User: Which surface of the target, a Ubiquitin Mut7-C domain-containing protein from Bacillota, does this antibody Fv cover?

Target: MKVEVRVFSGLESYIPGTTFGQIIPVPITEGLTGRELLTKLNIPEDKVHTFLVNGIHKDFAVILNDGDRVSLFPAVAGG

Starting design: VH: EVQLVESGGGLVQPGGSLRLSCAASGYTISNYFMHWVRQAPGKGLEWVGYNQLRLDITNYNEKFKGRFTISSDKSKNTAYLQMNSLRAEDTAVYYCSRQAGDKFFDYWGQGTLVTVSS VL: DIQMTQSPSSLSASVGDRVTITCRASQAIEILLAWYQQKPGKAPKLLIYSASSLETGVPSRFSGSGSGTDFTLTISSLQPEDFATYYCQELLSTEKTFGQGTKVEIK

Computed backbone of the complex, before any changes:
């Protein structure tokens, strides 16, 4: 099982060598949540403002399915 | 400086197996995608697959799924391409290349020739 | 899968000529496209990344343009060392698909 992950607007720094918006097929096990996906990708949950699954905003607790398209966007905040 | 050196190519019979190595120096392979690309004699470039070692992500051109396995060894800073059930059409020069963000494949090895012939 | 179609498959040109090679993607890839040069017996060498950005050490006679589906590599004044095969590659999809190549030969 795999999901297609795309990271945007600076989140690519957590996945060294990736390109902005590149599709990254990420292996998952049945029942994996969005939160667990972020842990696998080494992306801090508090850095993700918008979490889209198939174009729809979802809570990080959502269970991901084979073939889901996941898009991750950062918080727009002063640091 | 970044260098990639492939090795392990040679002559093998159809149905045989071969493991290619890609030794990296000048950077740590576990943080970057390492790709394998092949080129049959007189033909174009064909993407084989990649591994991202730290994230445990491996993906293949569907054409090779089940026959080829990509892996890496962090302690040796080396990537591997295990090729099984080899066919004559797998005869090619095999390259490894690093993916460096938006620069794409910035460093390539010299290639290693695999010849599958009876 | 994304298909990458290069045009022409081969061309003959003289030193000093302006050479144009095109690459078309079967779907939009934004600017996630690279151009490579390959000489016989050598590994490919990156020329252009992100559709139009020149890699370090590549002569300014090389340029890339395009976004979406249609891309162009231009050599403004062909030099003897530029006789080679050129490939485009998309970096959006998993398959990282190469075009079939364009051979630039001496006329």

Expert: It covers the loop from Ile15 to Ile23, the strand residues Lys2, Arg6, Ile24 and Pro25, and Leu41 on a helix. Numbering is sequential along each chain; binder residues carry VH or VL, and the rest are the target's. All structures and outcomes here are computed, plausible but untested by experiment.

User: What does VH L55V do?

Expert: VH Leu55, in CDR-H2, rests against Ile15 and Leu41. The mutant is predicted to weaken binding sharply, and no reliable pose emerges. Valine may be too short for this hydrophobic patch. The starting design remains the incumbent, the best so far.

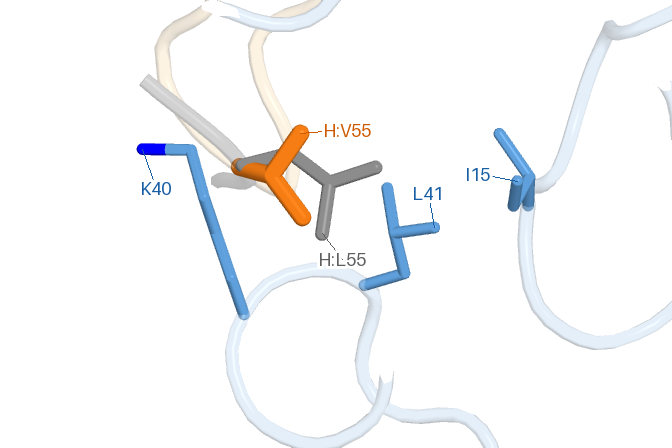
VH L55V overlaid on the incumbent's pose near Ile15, Lys40 and Leu41, with the old side chain gray, the new orange and target residues blue. Throughout, dashed lines are the polar contacts of just the one model drawn; only those that persist from model to model count as bonds in the text.

User: And VH D102N/F104S, in CDR-H3?

Expert: VH Asp102 grazes Thr18 and Thr19, while VH Phe104 lies against Thr19. The pair is predicted to strengthen binding and becomes the incumbent. VH Asn102 hydrogen-bonds to the Phe20 backbone, and VH Ser104 makes no lasting contact. VH Gln99 and Gly101 gain bonds to Thr19, though the former loses one to Gly17. Polar contacts may suit this loop, but neither mutation can be credited alone.

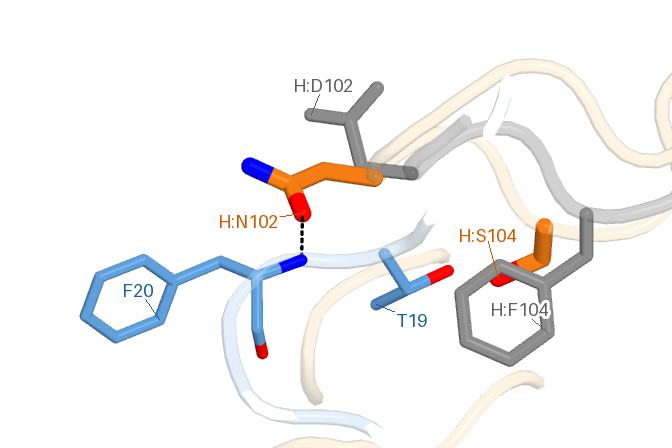
VH D102N/F104S beside Thr19 and Phe20.

User: What about VH Y32M?

Expert: In the incumbent, VH Tyr32 of CDR-H1 only brushes Pro16 and Gly17. Methionine is predicted to weaken binding greatly, leaving no dependable pose. Such light contacts do not explain the loss.

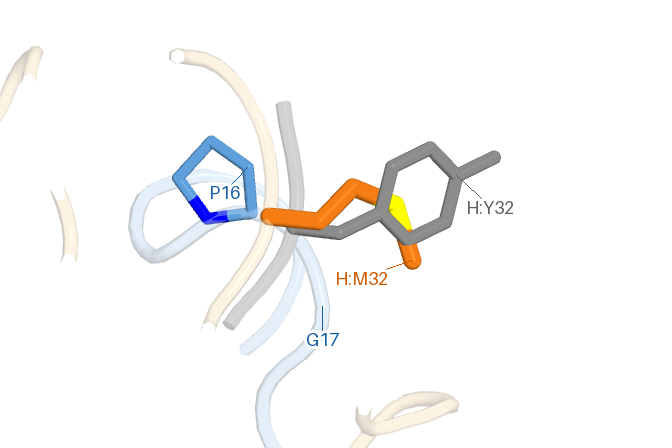
VH Y32M overlaid on the incumbent's pose near Pro16 and Gly17.

User: How does VL L92Y fare?

Expert: VL Leu92, in CDR-L3, packs against Ile23 and shares a backbone hydrogen bond with it. A large weakening of binding is predicted. Tyrosine keeps both contacts and also packs against and hydrogen-bonds to Arg6. However, VH Gln99 and Gly101 lose their bonds to Thr19, while VH Asn102 gains one. The bulkier ring may shift the fit elsewhere.

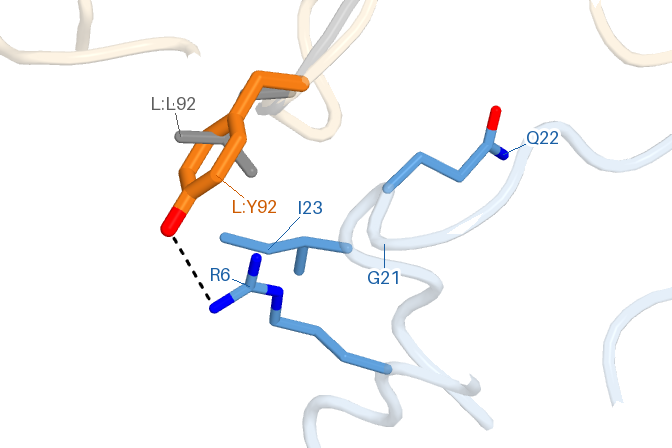
VL L92Y with Arg6, Gly21, Gln22 and Ile23.

User: What happens with VL K96Q?

Expert: VL Lys96, also in CDR-L3, skims Gln22 and Ile23. This mutant is predicted to strengthen binding and takes over as incumbent. Glutamine hardly touches Gln22, but VH Phe33 now also meets Pro16 and Ile24, and VH Leu55 reaches Pro16. Removing a charge at the interface perhaps lets the binder settle closer.

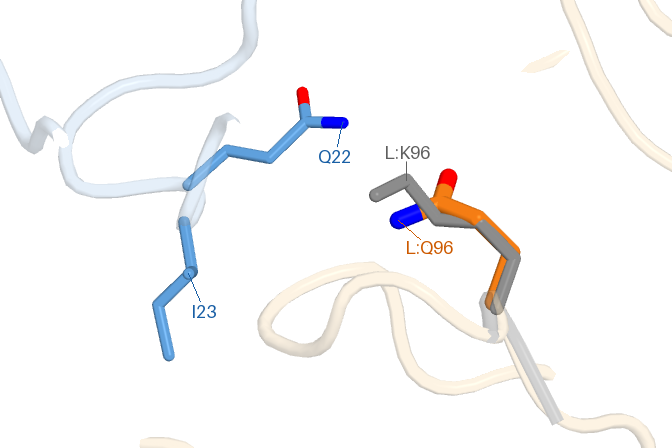
VL K96Q near Gln22 and Ile23.

User: And VH L55V on this background?

Expert: VH Leu55 now contacts Pro16 as well as Ile15 and Leu41. Valine is again predicted to weaken binding severely, with no trustworthy pose. Its shorter reach remains a plausible cause.

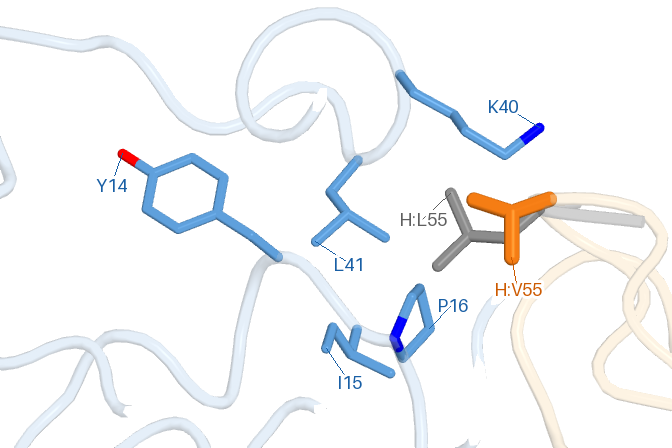
VH L55V overlaid on the incumbent's pose among Tyr14, Ile15, Pro16, Lys40 and Leu41.

User: What comes of VH Y32A/R54Y?

Expert: VH Tyr32 brushes Pro16 and Gly17, and VH Arg54, in CDR-H2, leans on Pro16. Together the mutations are predicted to strengthen binding, giving a new incumbent. Both replacements keep those contacts, while VH Leu55 lets go of Pro16. Aromatic rings often stack well on proline, which may favor VH Tyr54, though its effect is not isolated. VH position 32 apparently needs no ring in this combination.

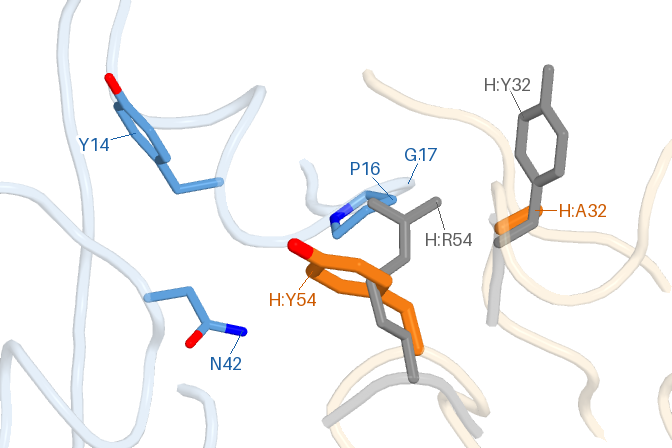
VH Y32A/R54Y with Tyr14, Pro16, Gly17 and Asn42.

User: What about VH L55I/VL L32Y?

Expert: VH Leu55 sits on Ile15 and Leu41; VL Leu32, in CDR-L1, lightly touches Thr19 through Gln22. Binding is predicted to weaken drastically, and the pose becomes uncertain. Isoleucine, like valine, branches near the backbone and may fit poorly, but the tyrosine could also be responsible.

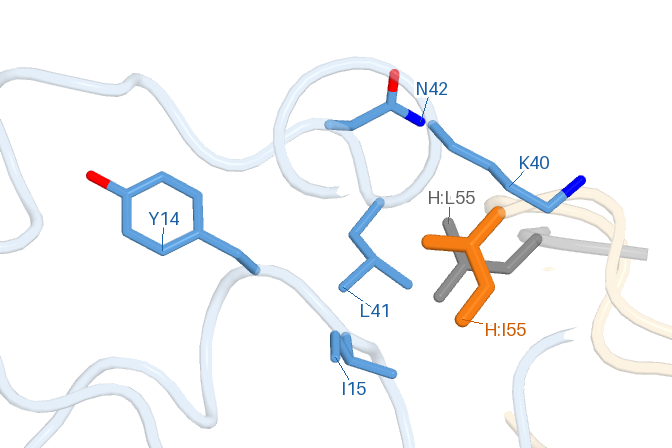
VH L55I among Tyr14, Ile15, Lys40, Leu41 and Asn42.

User: Does VH N102E change anything?

Expert: VH Asn102 hydrogen-bonds to the Phe20 backbone. Predicted binding is essentially unchanged, so the incumbent stays. Glutamate loses that bond and merely grazes Thr19, suggesting the bond is dispensable.

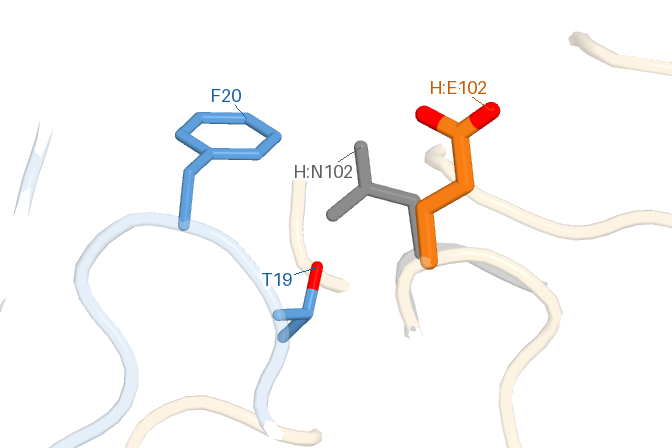
VH N102E beside Thr19 and Phe20.

User: And VH F33E/Y54L?

Expert: VH Phe33, in CDR-H1, spans Ile15 through Thr18 plus Ile24, and VH Tyr54 lies on Pro16. The mutant is predicted to weaken binding greatly and yields no credible pose. Burying a charge on a largely nonpolar patch is probably costly, although two rings disappear at once.

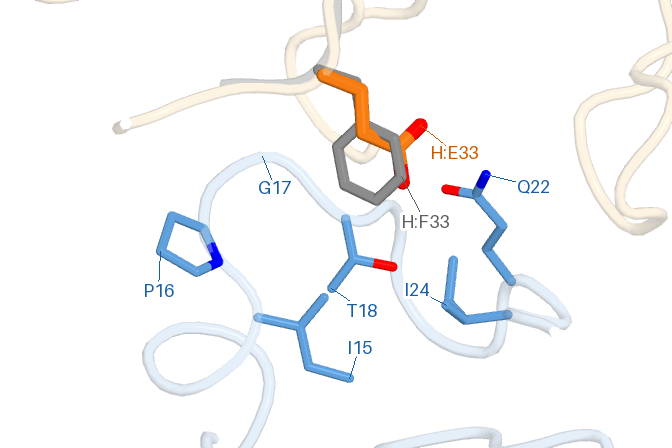
VH F33E overlaid on the incumbent's pose near Ile15, Pro16, Gly17, Thr18, Gln22 and Ile24.

User: How about VH N31K?

Expert: VH Asn31, in CDR-H1, sits at the fringe of Pro16 and Gly17. Binding is predicted to stay about level, and the incumbent stands. Lysine touches the same residues just as faintly, so its charge probably remains in solvent.

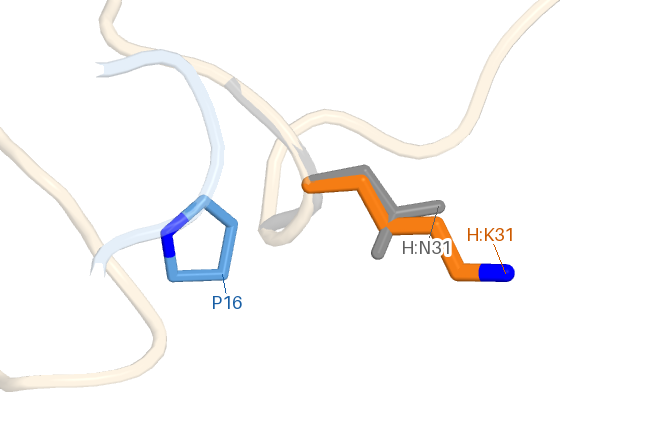
VH N31K near Pro16.

User: What does VL L92T do?

Expert: VL Leu92 holds Ile23 through both side chain and backbone. Threonine is predicted to weaken binding. The backbone bond survives, but the packing goes, although VL Thr94 picks up Ile23. VH Asn59 loses its hydrogen bonds to Lys2 and Pro25, and VL Glu30 its salt bridge to Arg6. Leucine's size may keep the binder aligned along these strands.

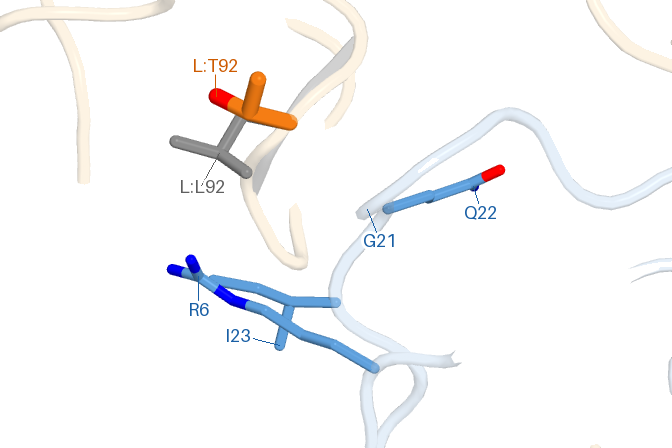
VL L92T with Arg6, Gly21, Gln22 and Ile23.

User: And VH Y50I?

Expert: VH Tyr50, in CDR-H2, has only slight contact with Ile24 and Pro25. The mutation is predicted to weaken binding substantially. Isoleucine makes no stable target contact, and VH Asn59 loses its bond to the Pro25 backbone. The ring may brace neighbors that do the binding.

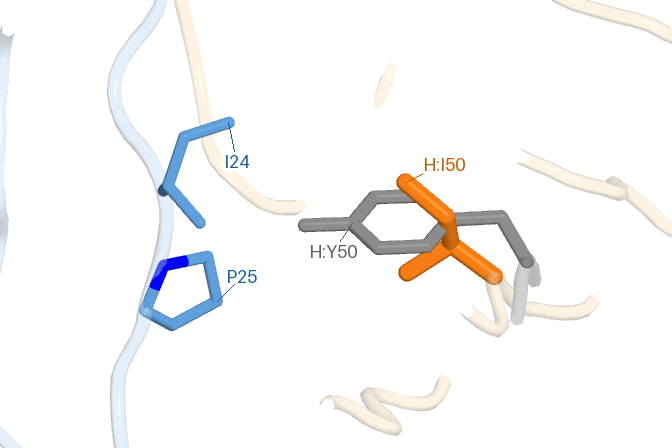
VH Y50I near Ile24 and Pro25.

User: What of VH L55G/VL T94S?

Expert: VH Leu55 covers Ile15 and Leu41, while VL Thr94, in CDR-L3, rests on Pro25. The pair is predicted to weaken binding heavily, without a convincing pose. Both mutations remove nonpolar surface; the valine results suggest that losing the leucine could suffice.

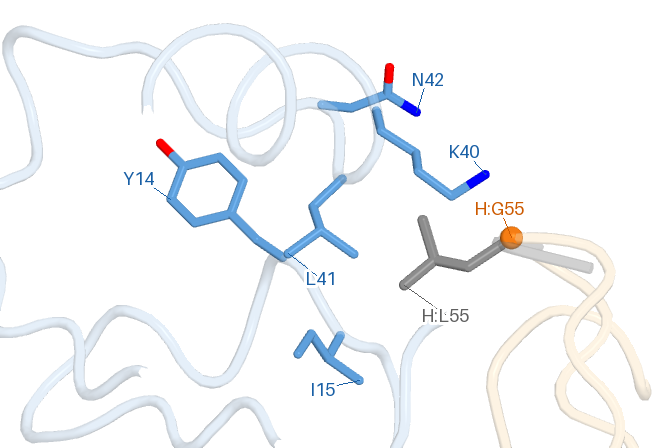
VH L55G overlaid on the incumbent's pose among Tyr14, Ile15, Lys40, Leu41 and Asn42.

User: How does VH F33I turn out?

Expert: VH Phe33 lies across Ile15 through Thr18 and Ile24. For isoleucine, the prediction is much weaker binding. It retains only Gly17. VH Ile57 slides from Ile24 to Val26, VH Asn59 loses its Pro25 bond, and VH Asn102 and VL Ile31 pack against Phe20. Hydrophobicity alone seems insufficient without the broad, flat ring.

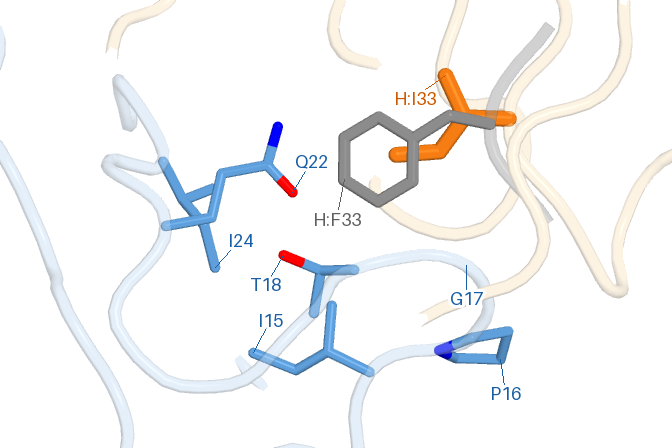
VH F33I with Ile15, Pro16, Gly17, Thr18, Gln22 and Ile24.

User: And VH F33L/VL S93G?

Expert: VH Phe33 has that same footprint, and VL Ser93, in CDR-L3, grazes Ile23. This mutant is predicted to weaken binding. Leucine reaches only Gly17 and Thr18, and glycine still grazes Ile23. New contacts form with Pro16, Thr19 and Ile23, but VH Asn59 loses both hydrogen bonds. Reduced coverage is a likely cause, though the glycine may contribute.

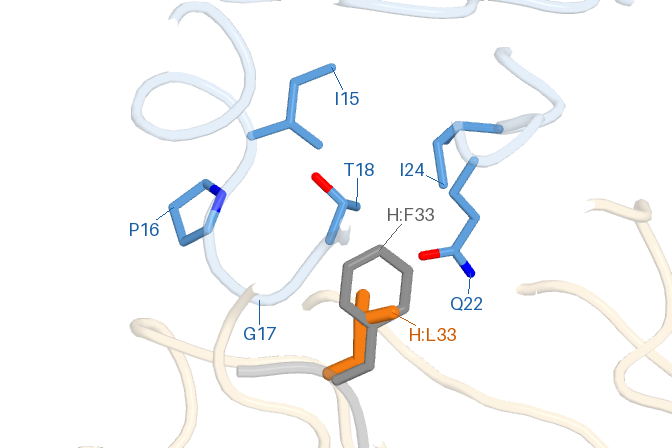
VH F33L with Ile15, Pro16, Gly17, Thr18, Gln22 and Ile24.

User: What about VH F33W/G101L?

Expert: VH Phe33 bridges the loop and Ile24, while VH Gly101, in CDR-H3, bonds backbone to backbone with Gly17. The combination is predicted to weaken binding profoundly, and no pose is well supported. Either larger side chain could crowd the loop.

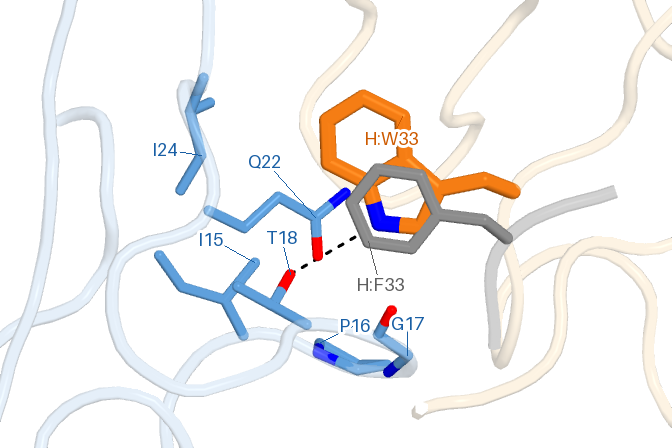
VH F33W with Ile15, Pro16, Gly17, Thr18, Gln22 and Ile24.

User: Which design comes out best, and what does this target want?

Expert: The incumbent carrying VH Y32A/R54Y/D102N/F104S and VL K96Q has a confidently modelled interface and is predicted to bind far more strongly than the start.

Final design: VH: EVQLVESGGGLVQPGGSLRLSCAASGYTISNAFMHWVRQAPGKGLEWVGYNQLYLDITNYNEKFKGRFTISSDKSKNTAYLQMNSLRAEDTAVYYCSRQAGNKSFDYWGQGTLVTVSS VL: DIQMTQSPSSLSASVGDRVTITCRASQAIEILLAWYQQKPGKAPKLLIYSASSLETGVPSRFSGSGSGTDFTLTISSLQPEDFATYYCQELLSTEQTFGQGTKVEIK

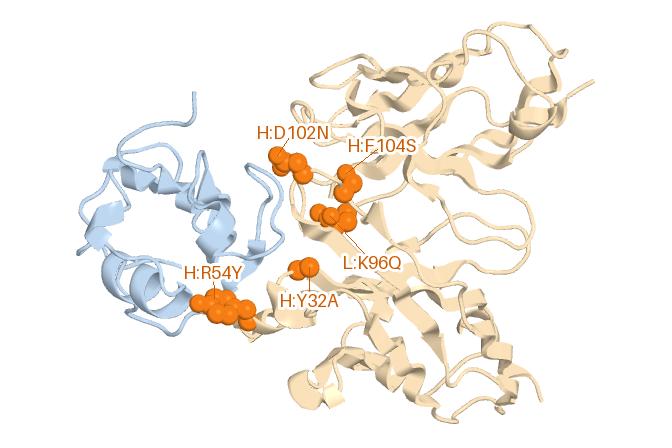
The final complex, with the target pale blue, the binder pale orange and side chains that differ from the start as orange spheres.

The predictions favor closely fitted nonpolar side chains: phenylalanine at VH 33 across the loop and Ile24, leucine at VH 55 against Ile15 and Leu41, and leucine at VL 92 on Ile23. They also favor tyrosine at VH 50, neutral glutamine over lysine at VL 96, and possibly tyrosine at VH 54 on Pro16.

Around these, the favored design keeps VH Ile57 on Ile24, VL Thr94 on Pro25, and a polar network: VH Gln52 with Pro16, VH Asn59 with Lys2 and Pro25, VH Gln99 with Gly17 and Gln22, VH Gly101 with Gly17, and VL Glu30 with Arg6. VH 31 and 102 appear to tolerate charge.

The predictions argue against shortening VH Leu55, replacing VH Phe33 or Tyr50 with aliphatic residues, putting methionine at VH 32, and making VL Leu92 either smaller or bulkier, even when that adds a contact.